Interviewer: Which surface does this 63-residue minibinder cover?

Designer: A largely hydrophobic patch of helices and neighbouring loops on a PHP domain-containing protein from Halobacteria. Every structure, and every gain or loss in binding, is a computational estimate rather than a measurement.

Interviewer: The target sequence is MIEADLHIHTSKSYDSLQSPEIVARYAEQAGLDAIAITDHNAYGAHEEVRSKTDSVLVIPGQEIRTSDYDDLVGLFLDQPVESTTFTSAIDEIHRQDGIAILPHPYRKVSEYPRSLLHQVDAIERINARSKEKNNAAAGELAAESTLPTVGGSDAHTPWEIGRARTRIEAATLSPAALKTALLEGKVQPLGTESPYYLFHGLSYGMELYKSMRETVVGQK

The starting binder is SEEEEFRRLSDDEAFEIFKEAYEEAAEKFGEDDDDDIDEDYLRRYYRRLLRRYILKYLRRRRQ

Here is the predicted structure of the unmutated complex.
């Protein structure tokens, strides 16, 4: 069984300071076989993370904030997703044979019409940064849709890496085998919620720090 | 000036500051949350926490 954390942010995200090296180190310490790098509206940190580990498979990904509906996570991407609307971002993910995941349901929107829900490939049933009630509701949404379910930490700090994860039934640790298992629903989300005040608060602090530092640097 | 020193902080230095702040925040909040989330309190707490640890770090660096 392969253990994967499919939702991790690096210092490329506006609210995280963990470097690619720190991510790789803590993923190894957490006993993860695979991780996905899914920075906010950014693509490419996966290459540096991959260079810092010999044992963890690093999946290229992106978390996309759409202009018109809920967020998306794209996995197994060959290039950045530039589309900003929900449907067009999913189309762009699929054109590059990627997997579109509906992350952390009920955090941003409260309704999931069938016409939109059927466009994604999987639902993030467990997100460690979600409240317990939202993860429970995500489970009900997934059951109604019969979509595969995944788990991810949504880690912005190293202490969160692996708190939630996906157990994948794949014969080999390869991108093709993981993608196939995910699409066939041979996956099981696992994990527990992260303390809100501790980790959302730290992320707020990291966001504030980066915003203040960017303002000082950008005044050139 | 403190602004110049702040601007010179590397990502690794910033991470070390947050690592120390994490230990204090973890002691205060623990692994459990209350149902009643006070976002204004949370933002004020972390703003103060970070200021303290940034200044602490900058003073240590001067030594």
């Amino acid at each position: 069984m392969i253990e994967a954390d499919l939702h991790i942010h690096t210092s490329k995200s506006y609210d995280s300071l963990q470097s690619p090296e720190i991510v790789a180190r803590y993923a190894e310490q957490a006993g993860l076989d695979a991780i996905a790098i899914t920075d906010h509206n950014a693509y490419g940190a996966h290459e540096e993370v991959r260079s810092k580990t010999d044992s963890v498979l690093v999946i290229p990904g992106q978390e996309i904030r759409t202009s018109d509906y809920d967020d998306l996570v794209g996995l197994f991407l060959d290039q950045p997703v530039e589309s900003t609307t929900f449907t067009s971002a999913i189309d762009e993910i699929h054109r590059q044979d990627g997997i579109a995941i509906l992350p952390h349901p009920y955090r941003k929107v409260s309704e999931y019409p069938r016409s939109l829900l059927h466009q994604v490939d999987a639902i993030e049933r467990i997100n460690a940064r979600s409240k317990e009630k939202n993860n429970a509701a995500a489970g009900e949404l997934a059951a109604e849709s019969t979509l595969p379910t995944v788990g991810g930490s949504d880690a912005h700090t190293p202490w969160e890496i692996g708190r939630a994860r996906t157990r994948i039934e794949a014969a080999t640790l390869s991108p093709a085998a993981l993608k196939t298992a995910l699409l066939e629903g041979k996956v099981q989300p696992l994990g527990t919620e992260s303390p809100y005040y501790l980790f959302h608060g730290l992320s707020y602090g990291m966001e504030l720090y980066k915003s203040m530092r960017e303002t000082v640097v950008g005044q050139k | 000036s403190e602004e110049e020193e702040f601007r010179r902080l590397s990502d690794d230095e910033a991470f070390e500051i947050f690592k120390e702040a994490y230990e204090e925040a973890a002691e205060k909040f623990g692994e459990d949350d209350d149902d009643d989330i006070d976002e204004d309190y949370l933002r004020r707490y972390y703003r103060r926490l970070l200021r303290r640890y940034i200044l602490k770090y900058l003073r240590r660096r001067r030594q």

Each variant alters the binder and faces the incumbent, the best design so far. Leu9's backbone hydrogen-bonds to target Arg213, and Glu31 forms a salt bridge with target Arg163. Do Leu9Pro and Glu31Met weaken or strengthen the association?

Designer: They greatly weaken predicted binding, leaving no reliable pose. Proline constrains the backbone and methionine cannot form the salt bridge, so either could be responsible.

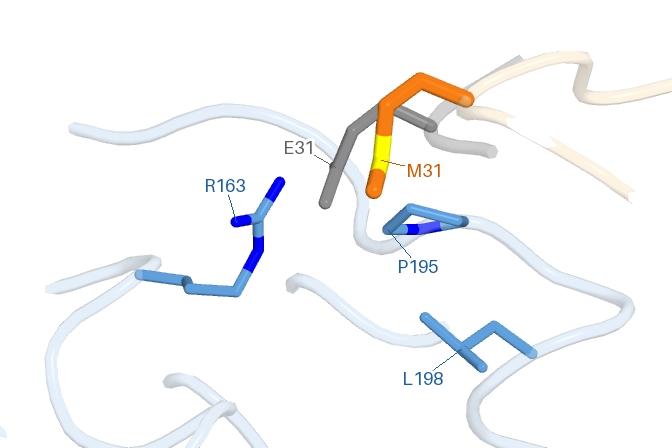
Glu31Met near target Arg163, Pro195 and Leu198, with the old side chain gray, the new one orange and target residues blue. Each close-up shows one of several predicted models, with close polar atoms joined by dashes; the text follows the consensus of the predictions, so the two can differ.

Interviewer: Lys19 rests on target Trp159, and Arg43 on target Tyr204. Do Lys19Met and Arg43Ala leave binding unchanged?

Designer: No, predicted binding falls sharply. Both contacts survive, but Leu9 loses its hydrogen bond and Phe15 shifts off target Trp159. Removing two positive charges may alter how the binder sits.

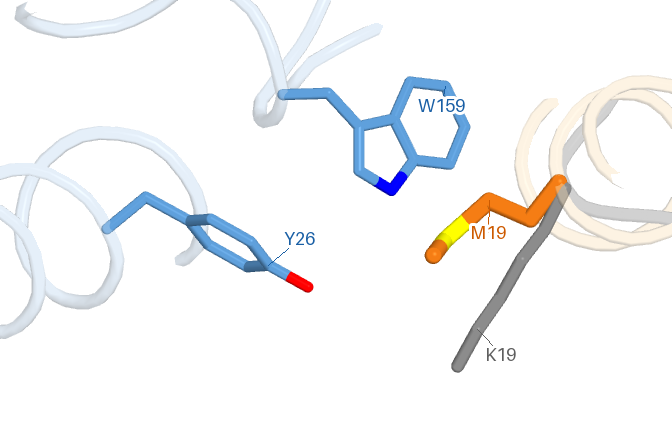
Lys19Met near target Tyr26 and Trp159.

Interviewer: Tyr46 hydrogen-bonds to the target backbone at Tyr197 and Leu198 and lies against Gly201 and Leu202. Would Tyr46Ile, with Leu9Ala at the Arg213 contact, bind any differently?

Designer: Yes, far more weakly in the prediction, with no dependable placement. Branched isoleucine may fit poorly where a flat ring lay, though Leu9Ala could contribute.

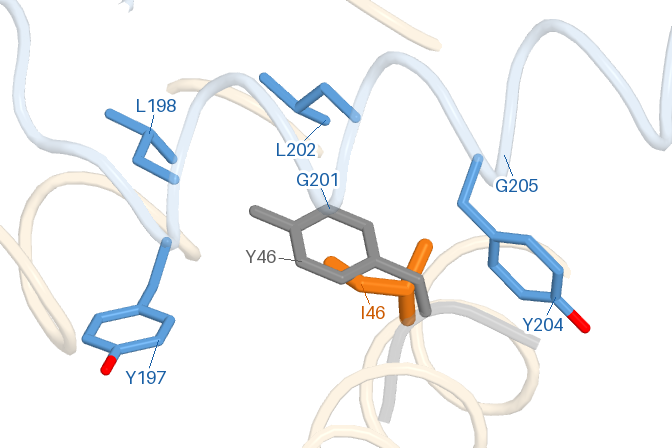
Tyr46Ile near target Tyr197, Leu198, Gly201 and Leu202.

Interviewer: Neither Glu13 nor Asp35 steadily touches the target. Would dropping Glu13Asp with Asp35Glu mean missing a better binder?

Designer: Yes, predicted binding improves, making this the incumbent. Asp13 still has no steady contact, but Glu35 and Ile37 gain backbone hydrogen bonds to target Tyr197, and Arg7 gains one to target Arg213. With charges conserved, a subtle backbone adjustment seems plausible.

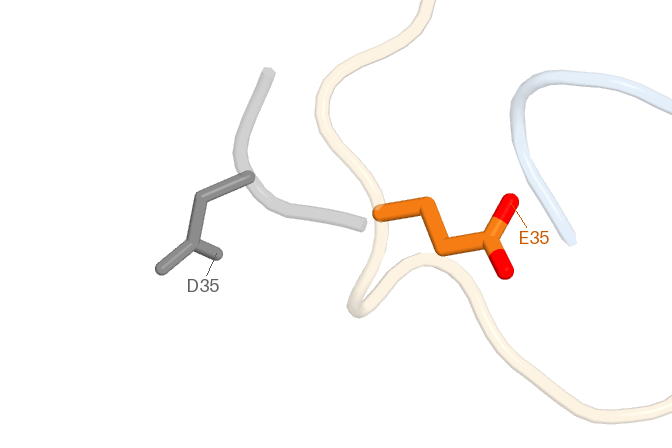
Asp35Glu, with the old binder laid onto the new pose and no target residue close enough to draw.

Interviewer: Arg7 also touches target Val216, and Ala14 meets target Tyr209. Do Arg7Val and Ala14Val compromise binding?

Designer: Yes, severely by prediction, and the pose is uncertain. Valine suits helices less well and may crowd Tyr209 from position 14.

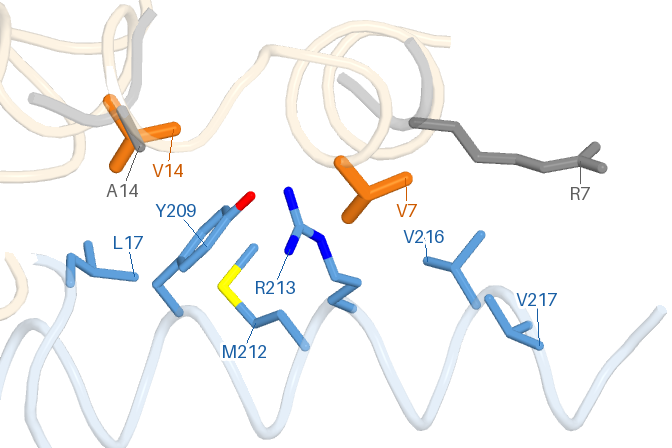
Arg7Val and Ala14Val near target Tyr209, Arg213 and Val216.

Interviewer: Ile37 lies against target Tyr197, and Leu50 against target Gly205, Leu208 and Tyr209. Do Ile37Leu and Leu50Tyr strengthen or weaken the association?

Designer: They weaken it greatly in the model. Leu37 keeps the old contacts. Tyr50 hydrogen-bonds to target Leu202's backbone but loses Leu208 and Tyr209, suggesting that a new hydrogen bond cannot repay lost hydrophobic packing.

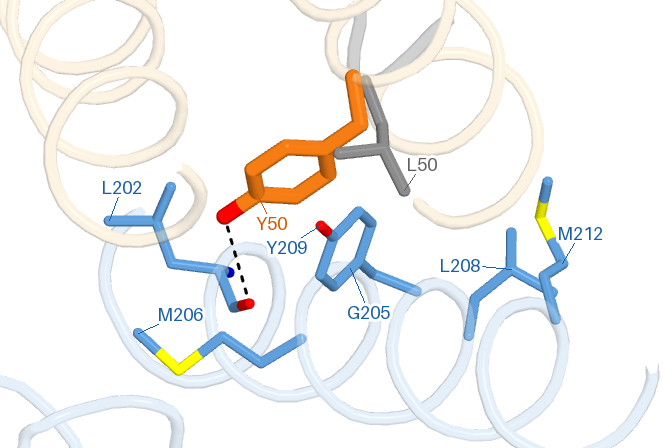
Leu50Tyr near target Leu202, Gly205, Leu208 and Tyr209.

Interviewer: Asp33 contacts target Pro195, Tyr196 and Tyr197, hydrogen-bonding to Tyr196's backbone, while Tyr46 has its own bonds to the target backbone. Do Asp33Leu and Tyr46Phe leave binding unchanged?

Designer: No, predicted binding rises, and this becomes the incumbent. Leu33 only grazes target Tyr197, while Phe46 covers target Leu198, Gly201 and Leu202. Phe6 gains a backbone hydrogen bond to target Arg213, and Glu35 loses its bond. Perhaps the ring matters more than the hydroxyl, though neither substitution is isolated.

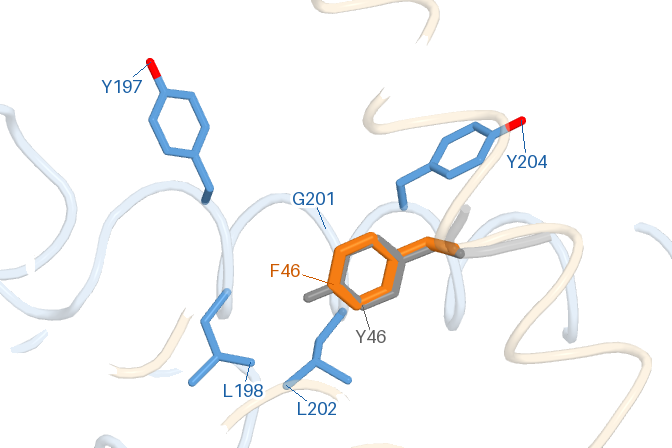
Tyr46Phe near target Leu198, Gly201 and Leu202.

Interviewer: Gly30 skims target Pro195 and Leu198, and Leu42 leans on target Tyr197. Would Gly30Ala with Leu42Met bind differently?

Designer: Yes, much more weakly as modelled, without a convincing pose. The binder's loop may need glycine's flexibility, or methionine may fit Tyr197 less well.

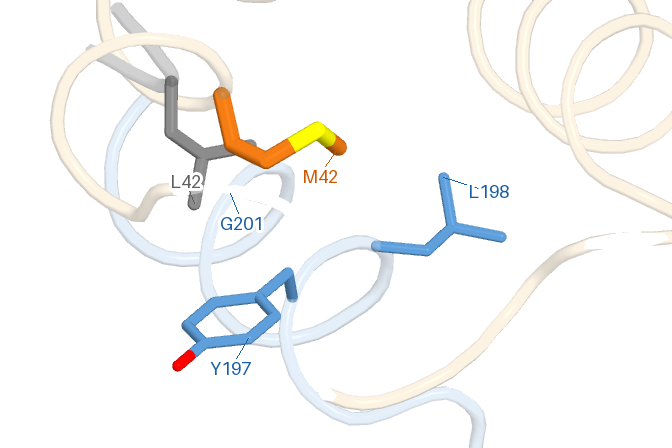
Leu42Met near target Tyr197, Leu198 and Gly201.

Interviewer: Phe15 touches target Ile22 and Pro158, and Arg43 meets target Tyr204. Would I miss a better binder by skipping Phe15Trp with Arg43Asn?

Designer: No, predicted binding declines steeply. Trp15 adds target Trp159 and Asn43 retains Tyr204, but Phe6 and Arg7 lose their hydrogen bonds to target Arg213. The local contacts don't explain the decline.

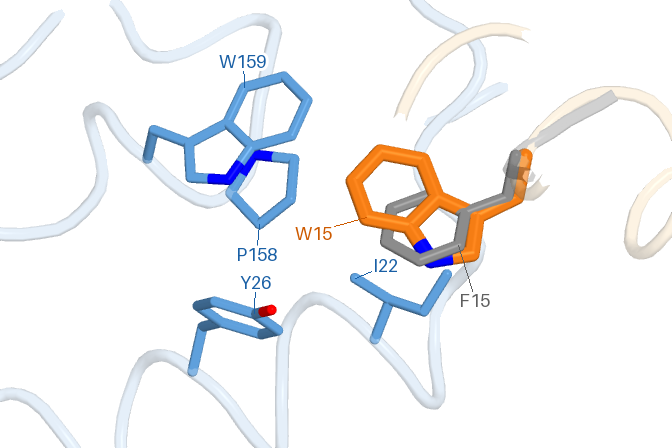
Phe15Trp near target Ile22, Pro158 and Trp159.

Interviewer: Does Gly30Leu, beside target Pro195 and Leu198, compromise binding when paired with Ile54Val, at a contact with target Tyr209?

Designer: Yes, the predicted loss is large, with no trustworthy pose. Both replacements of Gly30 fare badly, hinting that the loop needs glycine, although each has a companion substitution.

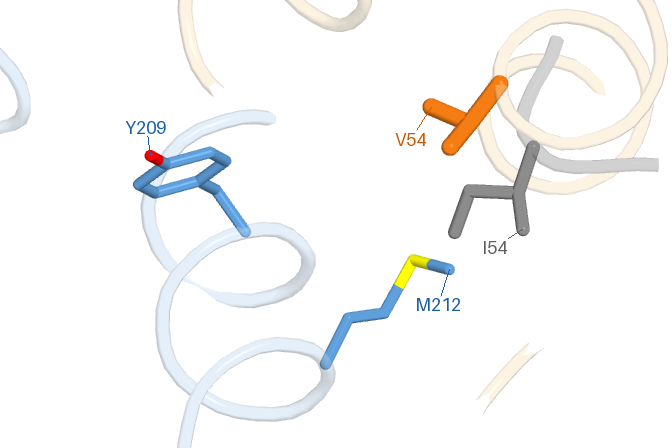
Ile54Val near target Tyr209 and Met212.

Interviewer: Ala25 brushes target Leu198, and Leu50 covers target Gly205, Leu208 and Tyr209. Do Ala25Met and Leu50His weaken or strengthen the association?

Designer: They weaken predicted binding drastically, and placement is unreliable. Like tyrosine, histidine brings a polar ring to a spot that seems to prefer an aliphatic chain.

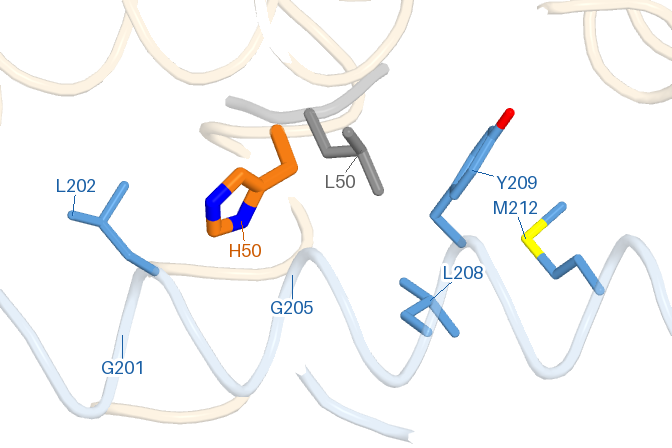
Leu50His near target Gly205, Leu208 and Tyr209.

Interviewer: Phe6 touches target Tyr209, Met212 and Arg213, and both it and Leu9 hydrogen-bond to Arg213 through their backbones. Do Phe6Ile and Leu9Met leave binding unchanged?

Designer: No, predicted binding goes down, though less dramatically. Both new residues touch only Tyr209. Asp11 gains a salt bridge to target Arg213, which apparently cannot replace the ring's coverage and the lost hydrogen bonds.

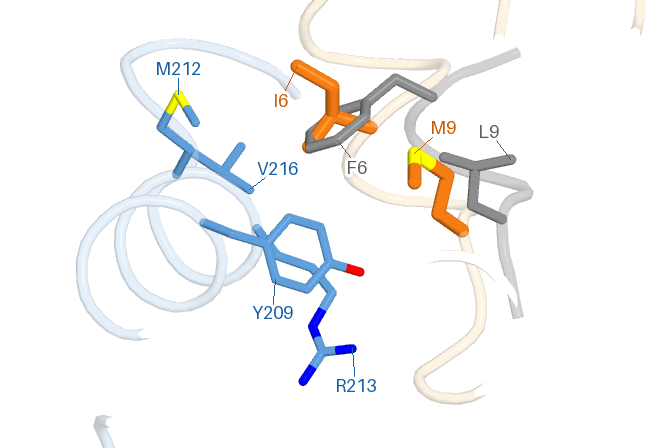
Phe6Ile and Leu9Met near target Tyr209, Met212 and Arg213.

Interviewer: Phe29 covers target Tyr197 and Leu198, and Phe46 covers target Leu198, Gly201 and Leu202. Would Phe29Met with Phe46His bind any differently?

Designer: Yes, far more weakly by prediction, with no credible pose. Losing one ring and making another polar probably undermines hydrophobic packing.

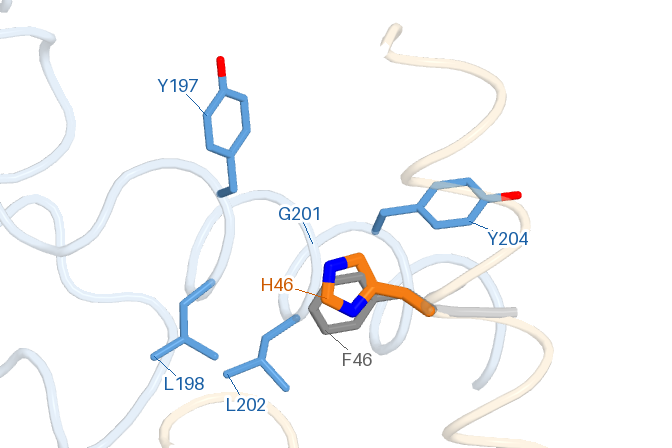
Phe46His, laid onto the earlier design's pose, near target Leu198, Gly201 and Leu202.

Interviewer: Lys19 contacts target Trp159, and Ile37 contacts target Tyr197. Would discarding Lys19Leu with Ile37Asp cost me a better binder?

Designer: No, predicted binding drops heavily and the pose is doubtful. Aspartate is a poor hydrophobic partner for Tyr197, and lysine's charge may suit tryptophan's ring.

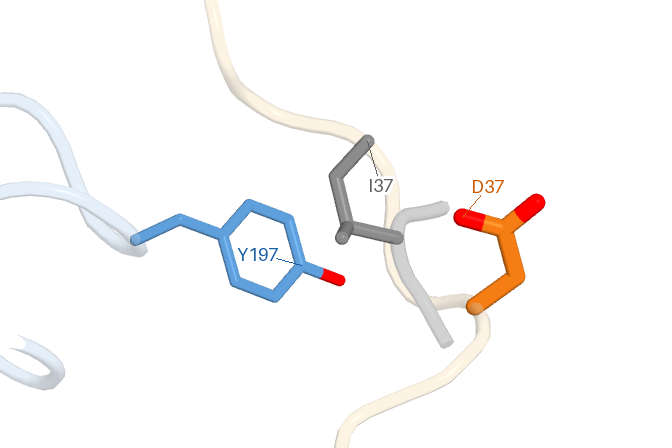
Ile37Asp near target Tyr197.

Interviewer: Phe18 spans target Leu17, Gly205, Met206 and Tyr209. Does Phe18His, with Arg43Ala at the Tyr204 contact, compromise binding?

Designer: Yes, greatly in the prediction, leaving no clear pose. Burying histidine may be costly, but Arg43Ala also appears in an earlier poor variant.

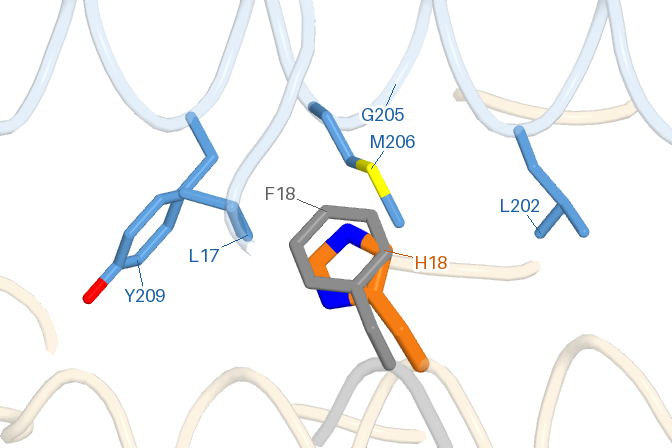
Phe18His near target Leu17, Gly205, Met206 and Tyr209.

Interviewer: Ala14 meets target Tyr209, and Ala26 just reaches target Leu198. Do Ala14Gly and Ala26Lys weaken or strengthen the association?

Designer: They strengthen predicted binding, giving a new incumbent. Gly14's backbone hydrogen-bonds to Tyr209, and Lys26 lies against Leu198. Ser10 gains backbone bonds to target Tyr209 and Arg213, while Phe6 and Arg7 lose theirs. Removing the methyl may let Tyr209 approach the backbone, consistent with valine's poor showing, though lysine's longer reach could also help.

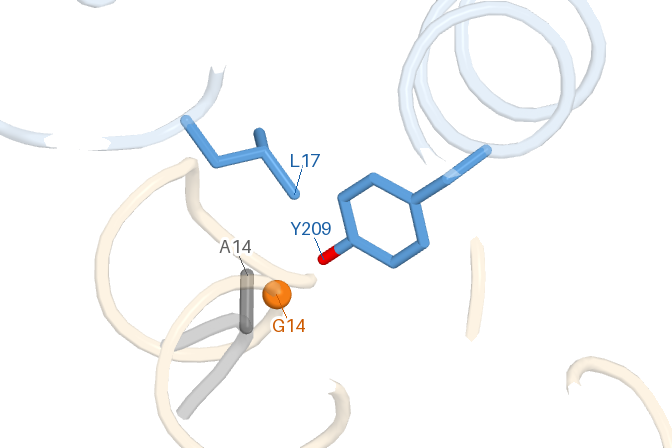
Ala14Gly near target Leu17 and Tyr209.

Interviewer: Which design is best overall?

Designer: That one, carrying Glu13Asp, Ala14Gly, Ala26Lys, Asp33Leu, Asp35Glu and Tyr46Phe. It has a confidently modelled interface and is predicted to bind far better than the start.

Its sequence is SEEEEFRRLSDDDGFEIFKEAYEEAKEKFGEDLDEDIDEDYLRRYFRRLLRRYILKYLRRRRQ

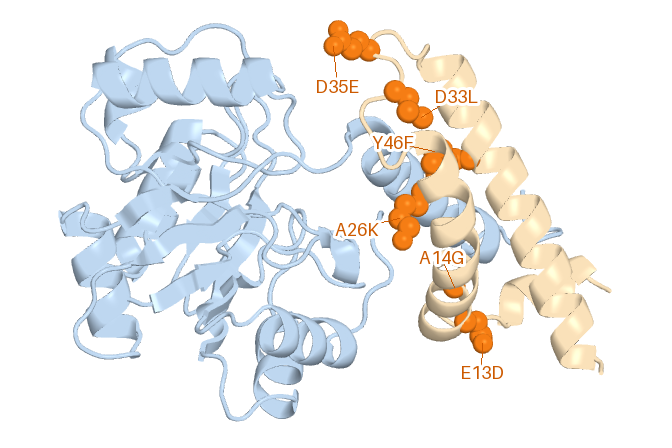
The final complex, with the target pale blue, the binder pale orange and side chains that differ from the start as orange spheres.

Interviewer: What does this target want from a binder?

Designer: The predictions favor hydrophobic coverage of its helix from Tyr197 to Arg213, using binder phenylalanines at 6, 18, 29 and 46 and aliphatic Ile37, Leu42 and Leu50. Binder Phe15 covers target Ile22 and Pro158, while Lys19 and Tyr22 meet target Trp159. Long, charged binder chains at 26, 43 and 47 line the edges.

They also favor room at binder position 14, backbone hydrogen bonds from Leu9 and Ser10 to target Arg213, and glycine at binder position 30. They disfavor polar rings at binder positions 18 and 50, histidine or isoleucine at 46, aspartate at 37 and shortening Arg43. Because the substitutions come in pairs, each single-position preference remains an inference.